Interviewer: The target is co-chaperonin GroES: MNYSMTFISPLVAEKFNQELPGCPTENRVLILSPKEVNQTKSGLIIPEQVKEGVPRKGVVVKSGEITEEYKTYRELVAVGRIVTYGLYAGKELEFETDKLSPALKQLLEKNVLTVLSMNEVVYSEPNN

The starting minibinder is: MSEFIKKYKEYMKEYKKGNLKDEEFAVLLSSLGQDVLFSGDDSEEAEAFLEKLIKTIREVESQ

Computed backbone of the complex, before any changes:
Amino acid sequence: MNYSMTFISPLVAEKFNQELPGCPTENRVLILSPKEVNQTKSGLIIPEQVKEGVPRKGVVVKSGEITEEYKTYRELVAVGRIVTYGLYAGKELEFETDKLSPALKQLLEKNVLTVLSMNEVVYSEPNN
Amino acid sequence: MSEFIKKYKEYMKEYKKGNLKDEEFAVLLSSLGQDVLFSGDDSEEAEAFLEKLIKTIREVESQ
Repeated sequence: MNYSMTFISPLVAEKFNQELPGCPTENRVLILSPKEVNQTKSGLIIPEQVKEGVPRKGVVVKSGEITEEYKTYRELVAVGRIVTYGLYAGKELEFETDKLSPALKQLLEKNVLTVLSMNEVVYSEPNN
Repeated sequence: MSEFIKKYKEYMKEYKKGNLKDEEFAVLLSSLGQDVLFSGDDSEEAEAFLEKLIKTIREVESQ
């Protein structure tokens, strides 16, 4: 069974939305994605070359102000939605974790936060 | 697997006492699920545990 996105639910997204300071600038989104797992149970290291060309998925935790020209994105990048973007799109951000609840600190050991322009999102689906 | 199950039982106990809000409990279980995934354990026991976590999180979300 594929569990890659299962444990980033809408409740997780809302908790990050509440606790992280600030917000993305106009027409940008902040996305939480699992870090890549580089080992199987057998201990084999998965080469990064095998990962080439696989787009990334993540869950929207914050959206910046959406201008009129981007209004069609409003429902596509709502907090909690699963979005797909290019492997090298966006920028990973680091936040000070001192003020985060223990549960969110633990999640940031296993997940990364990435900021993207909304037009770098290539697909959006509900997070059920 | 024993350590993951122990953590689940501890979180469930605190939740039933009222010491954890729904969203706090769901986030802790979510982190635990990712811990199992990152461990690389793909045994039937690990899969059954992951399915239990998913069920519990969904029940909490529906309340």

Designer: Every structure and binding outcome here is a computed prediction, with nothing measured experimentally.

Interviewer: What would you anticipate from L37K in the binder?

Designer: A decline in predicted binding. L37, on helix 2, rests against target Y3 and F7, while the mutant has no reliably modelled placement. A charged lysine probably suits those aromatic neighbours poorly.

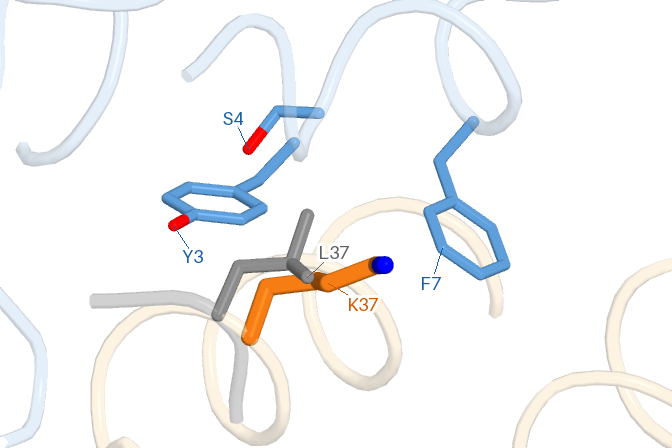
L37K near target Y3, S4 and F7, with the old side chain gray, the new one orange and target residues blue. Throughout, dashed lines are the polar contacts of just the one model drawn; the text goes by what most predictions agree on, which may be fewer bonds.

Interviewer: Does V27Y with F38K bind more tightly or more loosely than the incumbent, our best design so far?

Designer: More loosely, by prediction. On helix 2, V27 meets target V12, K15 and A103, and F38 meets target V37 and K110. The mutant cannot be placed confidently, so neither the added bulk nor the charge can be singled out.

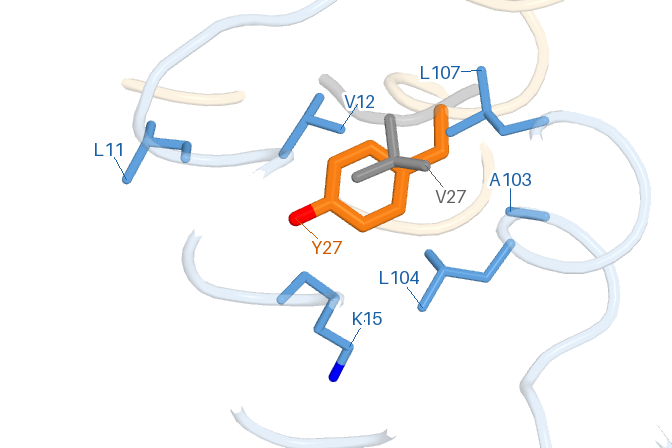
V27Y among target V12, K15, A103 and L107.

Interviewer: True or false: Q34N with E47Q boosts affinity.

Designer: False; predicted affinity stays level, and the incumbent stays. The shorter amide at 34 still touches target K110 and hydrogen-bonds to N111. Position 47, on helix 3, only grazes the target either way.

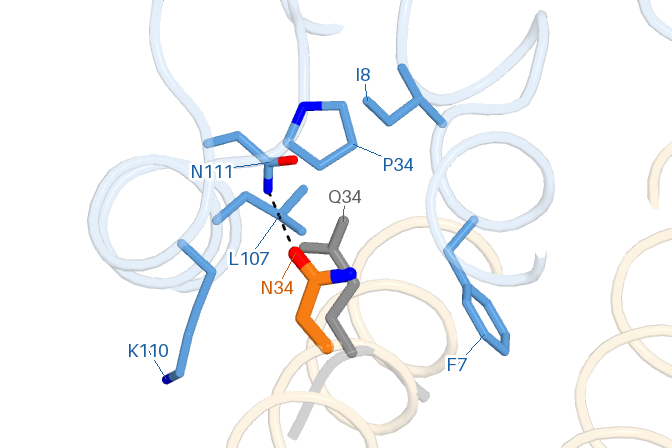
Q34N beside target F7, K110 and N111.

Interviewer: Is V27Y with E51P worth synthesizing for tighter binding?

Designer: No, it is predicted to bind worse, and no dependable arrangement emerges. E51 contacts target M1 and hydrogen-bonds to Y3. Proline could distort helix 3, or tyrosine could crowd the target's V12 and A103.

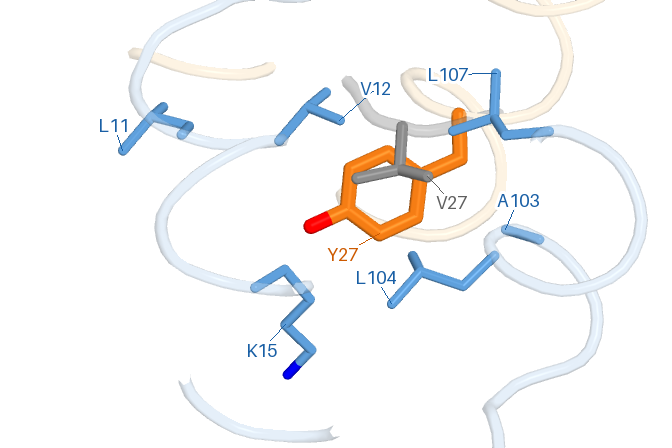
V27Y facing target L11, V12, K15 and A103.

Interviewer: What do you expect from I54W?

Designer: A large predicted improvement, making this the incumbent. On helix 3, isoleucine touches target Y3, T6 and F7. Tryptophan spans target Y3, S4, F7, I8, S9 and N128, and hydrogen-bonds to the N128 backbone. Its broad ring and NH group seem suited to bridging loops at both ends of the target chain. Binder S30 and Q34 also gain hydrogen bonds to the target backbone.

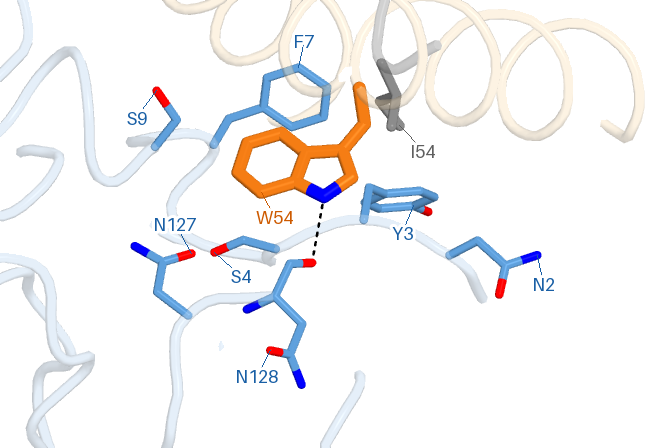
I54W with target Y3, S4, F7, S9 and N128.

Interviewer: Is L37I with W54R tighter or looser than that incumbent?

Designer: Far looser, as modelled. I37 still reaches target F7, but R54 contacts only target Y3, T6 and F7, giving up the N128 bond. Losing tryptophan's reach is the likely cause, though the changes come together.

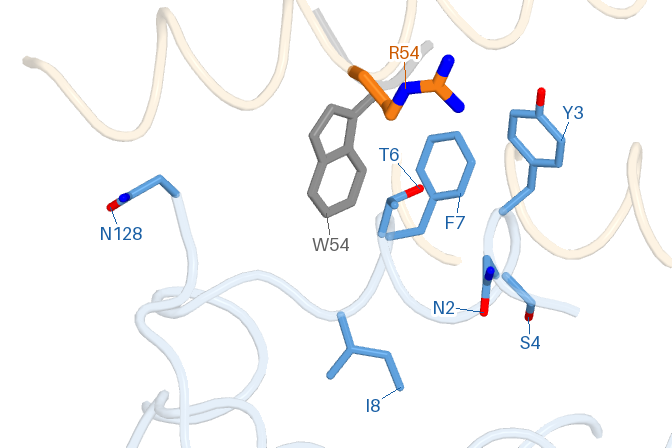
W54R near target Y3, T6, F7 and N128.

Interviewer: True or false: L28F raises affinity.

Designer: False; computed affinity holds level, so leucine stays. L28, on helix 2, just brushes target Q106, whereas phenylalanine lies against both A103 and Q106. The extra contact brings no evident benefit.

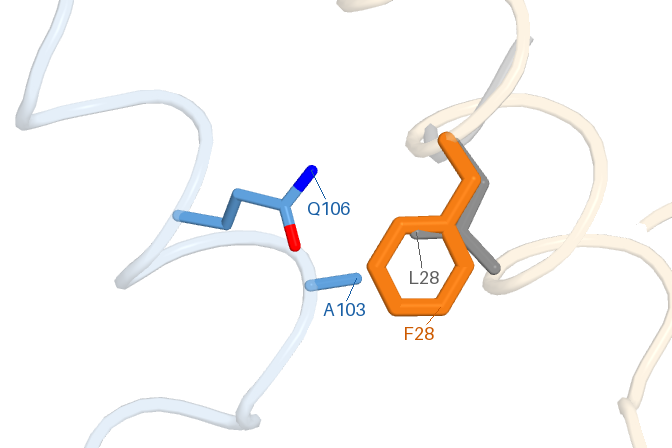
L28F beside target A103 and Q106.

Interviewer: Would L37F with R58M be worth making?

Designer: No, predicted binding is far worse. L37 touches target M5 and F7, but F37 keeps only M5. Position 58, on helix 3, meets target N128 either way. Binder E47 also loses its hydrogen bond to target Y3, suggesting that the target's N-terminal loop shifts.

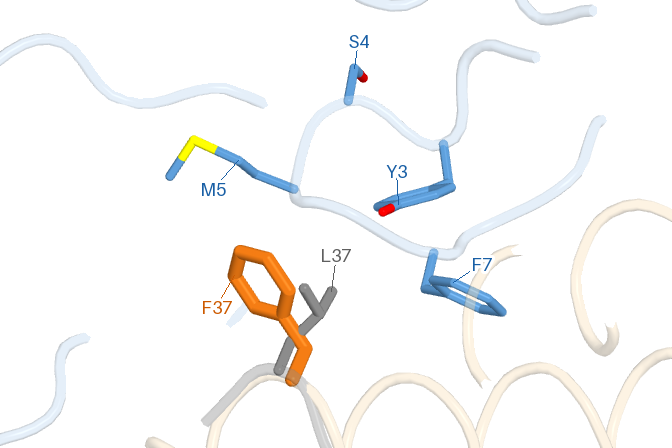
L37F among target Y3, M5 and F7.

Interviewer: What outcome would G33Y with E51W give?

Designer: A steep predicted decline. G33, on helix 2, scarcely reaches target F7, while tyrosine contacts M5 and F7. W51 exchanges target N2 for M1. Binder L37 loses target F7, and binder Q34 and E47 each lose a hydrogen bond, so the new rings may displace useful interactions.

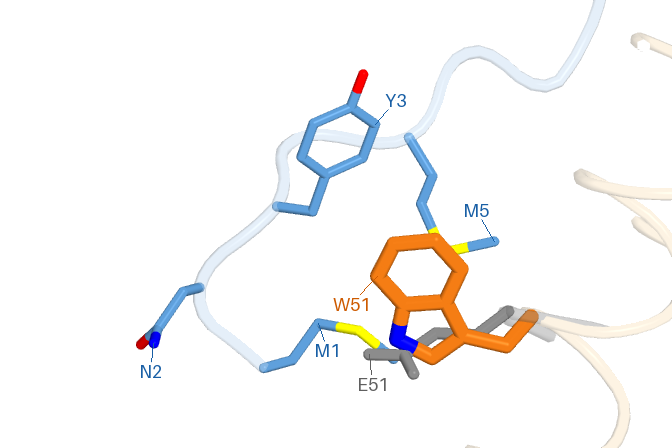
E51W near target M1, N2 and Y3.

Interviewer: Does S30T tighten or loosen binding?

Designer: Neither; it is predicted to bind about as well, and serine stays. S30, on helix 2, hydrogen-bonds to the target's F7 backbone. Threonine merely skims target F7, V12 and L107, so that bond appears dispensable.

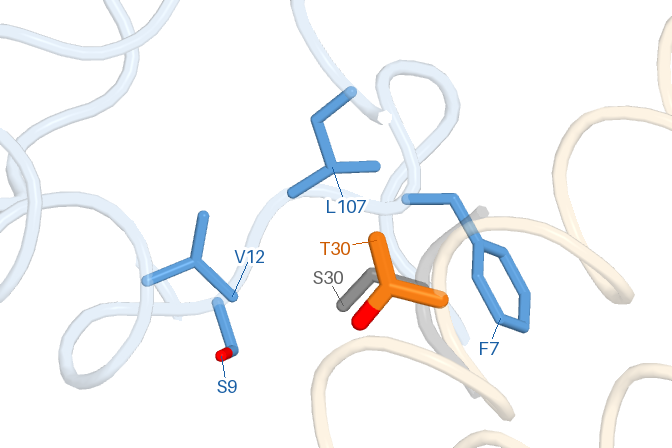
S30T with target F7, V12 and L107.

Interviewer: True or false: S31Y strengthens binding.

Designer: False; predicted affinity drops sharply. S31, on helix 2, hydrogen-bonds to target K110. Tyrosine instead lies against target Q106, L107 and K110 and bonds to E109. Meanwhile binder E47 and E51 lose target Y3 and N2 respectively, so bulk here may unsettle the other helix's fit.

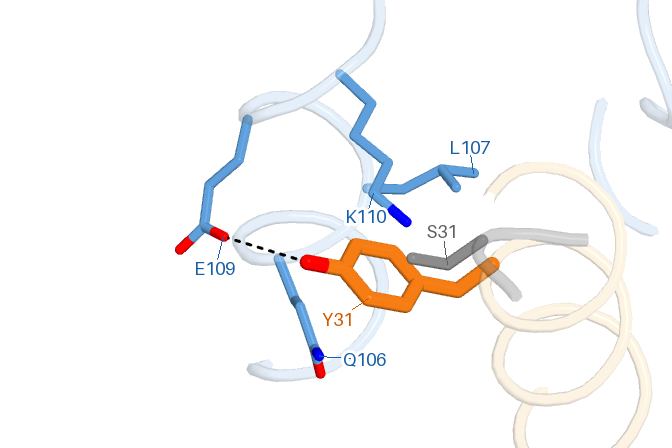
S31Y beside target Q106, L107, E109 and K110.

Interviewer: Is A26M with Q34Y worth synthesizing?

Designer: No, it is expected to bind far worse. Position 26, on helix 2, remains marginal. Q34 hydrogen-bonds to target N111 and the T6 backbone, and tyrosine replaces both bonds with broad packing. Binder E47 also loses target Y3. This site may prefer an amide, which fits the earlier tolerance of asparagine.

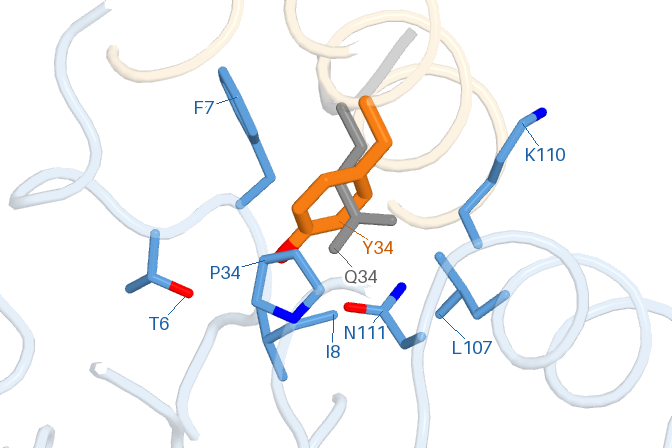
Q34Y among target T6, F7, P34, K110 and N111.

Interviewer: What would you anticipate for G33L with E61F?

Designer: A large decline in modelled binding. E61, on helix 3, hydrogen-bonds to target S9 and the L11 backbone. Phenylalanine touches target P10 and L11 but cannot make those bonds. L33 presses on target F7, and binder Q34 loses its bond to target T6. Either change could be responsible.

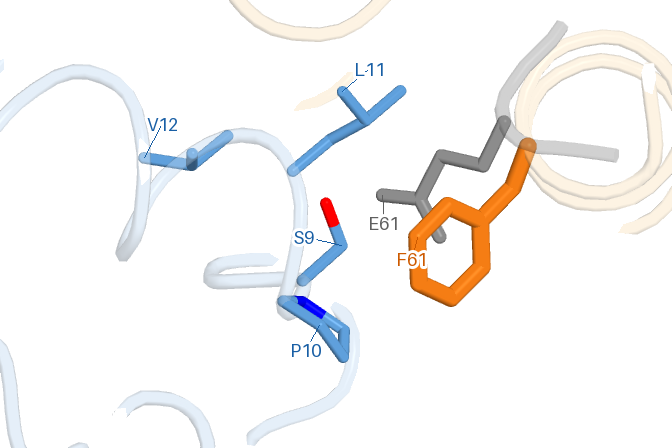
E61F near target S9, P10 and L11.

Interviewer: Is E47G with E51A tighter or looser?

Designer: Much looser, by prediction. E47 lies against target Y3 and hydrogen-bonds to it, while glycine makes no lasting contact. A51 trades target N2 and Y3 for M1. Shortening both side chains plausibly leaves target Y3 less supported, and glycine may also weaken helix 3.

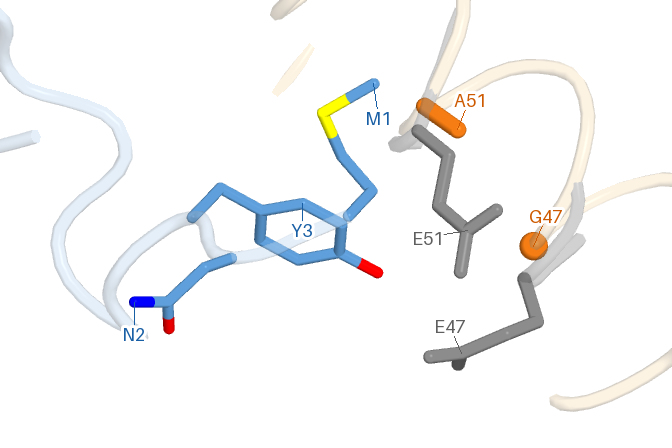
E51A and E47G with target M1, N2 and Y3.

Interviewer: True or false: V27W with W54T boosts affinity.

Designer: False; computed affinity falls steeply, with no trustworthy bound structure. V27 sits against target A103, L104 and L107, where tryptophan may be too large, and threonine is probably too short to replace W54's bridge to target N128.

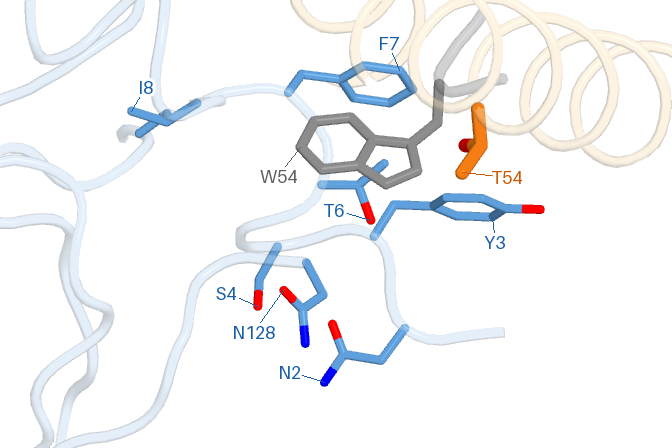
W54T beside target Y3, F7, I8 and N128.

Interviewer: Is F38R with L53I worth making?

Designer: Yes, likely: predicted binding improves, and both changes join the incumbent. F38 touches target P34 and E36. Arginine reaches target V37 and K110 and hydrogen-bonds to the K110 backbone, which phenylalanine's ring cannot do. Position 53, on helix 3, keeps its contact with target F7. The new bond may help, but neither change is isolated.

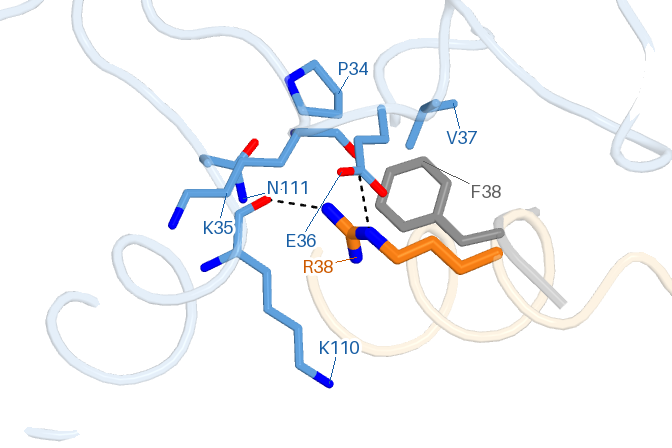
F38R among target P34, E36, V37 and K110.

Interviewer: What do you expect from E23F with E24M?

Designer: A predicted improvement, so both are kept. On helix 2, E23 touches target L11 and K15, and phenylalanine adds V12, A103 and L104. E24 hardly reaches target A103, whereas methionine settles against P102 and A103. Nonpolar side chains probably suit this largely hydrophobic helical patch, though their separate contributions are unknown.

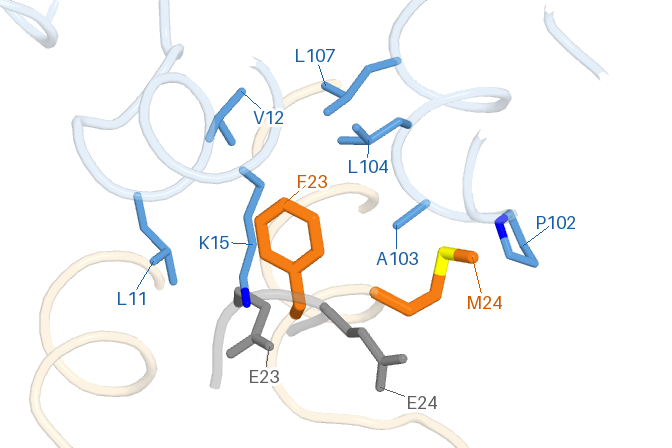
E23F and E24M near target L11, V12, K15, P102, A103 and L104.

Interviewer: Which design is best overall?

Designer: The one carrying E23F, E24M, F38R, L53I and I54W. Its predicted binding is far better than the starting design's, and its interface is confidently modelled.

Its sequence is: MSEFIKKYKEYMKEYKKGNLKDFMFAVLLSSLGQDVLRSGDDSEEAEAFLEKIWKTIREVESQ

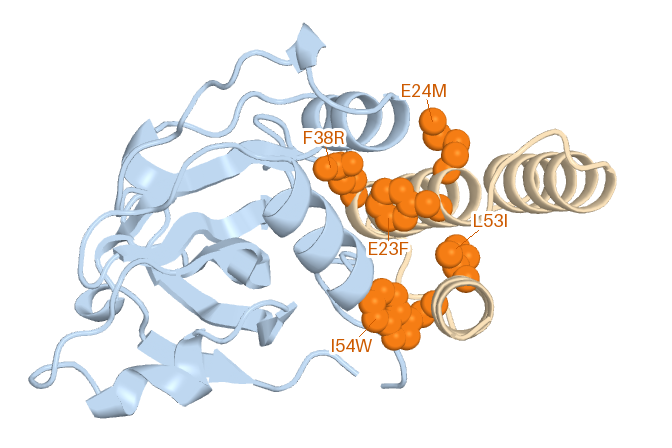
The final complex, with the target pale blue, the binder pale orange and side chains that differ from the start as orange spheres.

Interviewer: What does this target want from a binder?

Designer: The predictions most clearly favor tryptophan at 54, linking the target's N-terminal loop to its N128. They favor aliphatic side chains at binder 37, 50, 53 and 57 around target F7, though 50 and 57 are never varied, and a hydrophobic pair at 23 and 24 against the target's helices.

Among the binder's polar residues, they favor an amide at 34, glutamates at 47 and 51 beside target Y3, glutamate at 61 for target S9, and arginine at 38 for backbone hydrogen bonds. That evidence comes largely from paired changes.

They disfavor lysine at 37, tyrosine at 31 and, less certainly, bulk at 27 or 33. Extra packing is a poor guide by itself: several mutants gain it while losing hydrogen bonds to the target's N-terminal loop, and are predicted to bind far worse.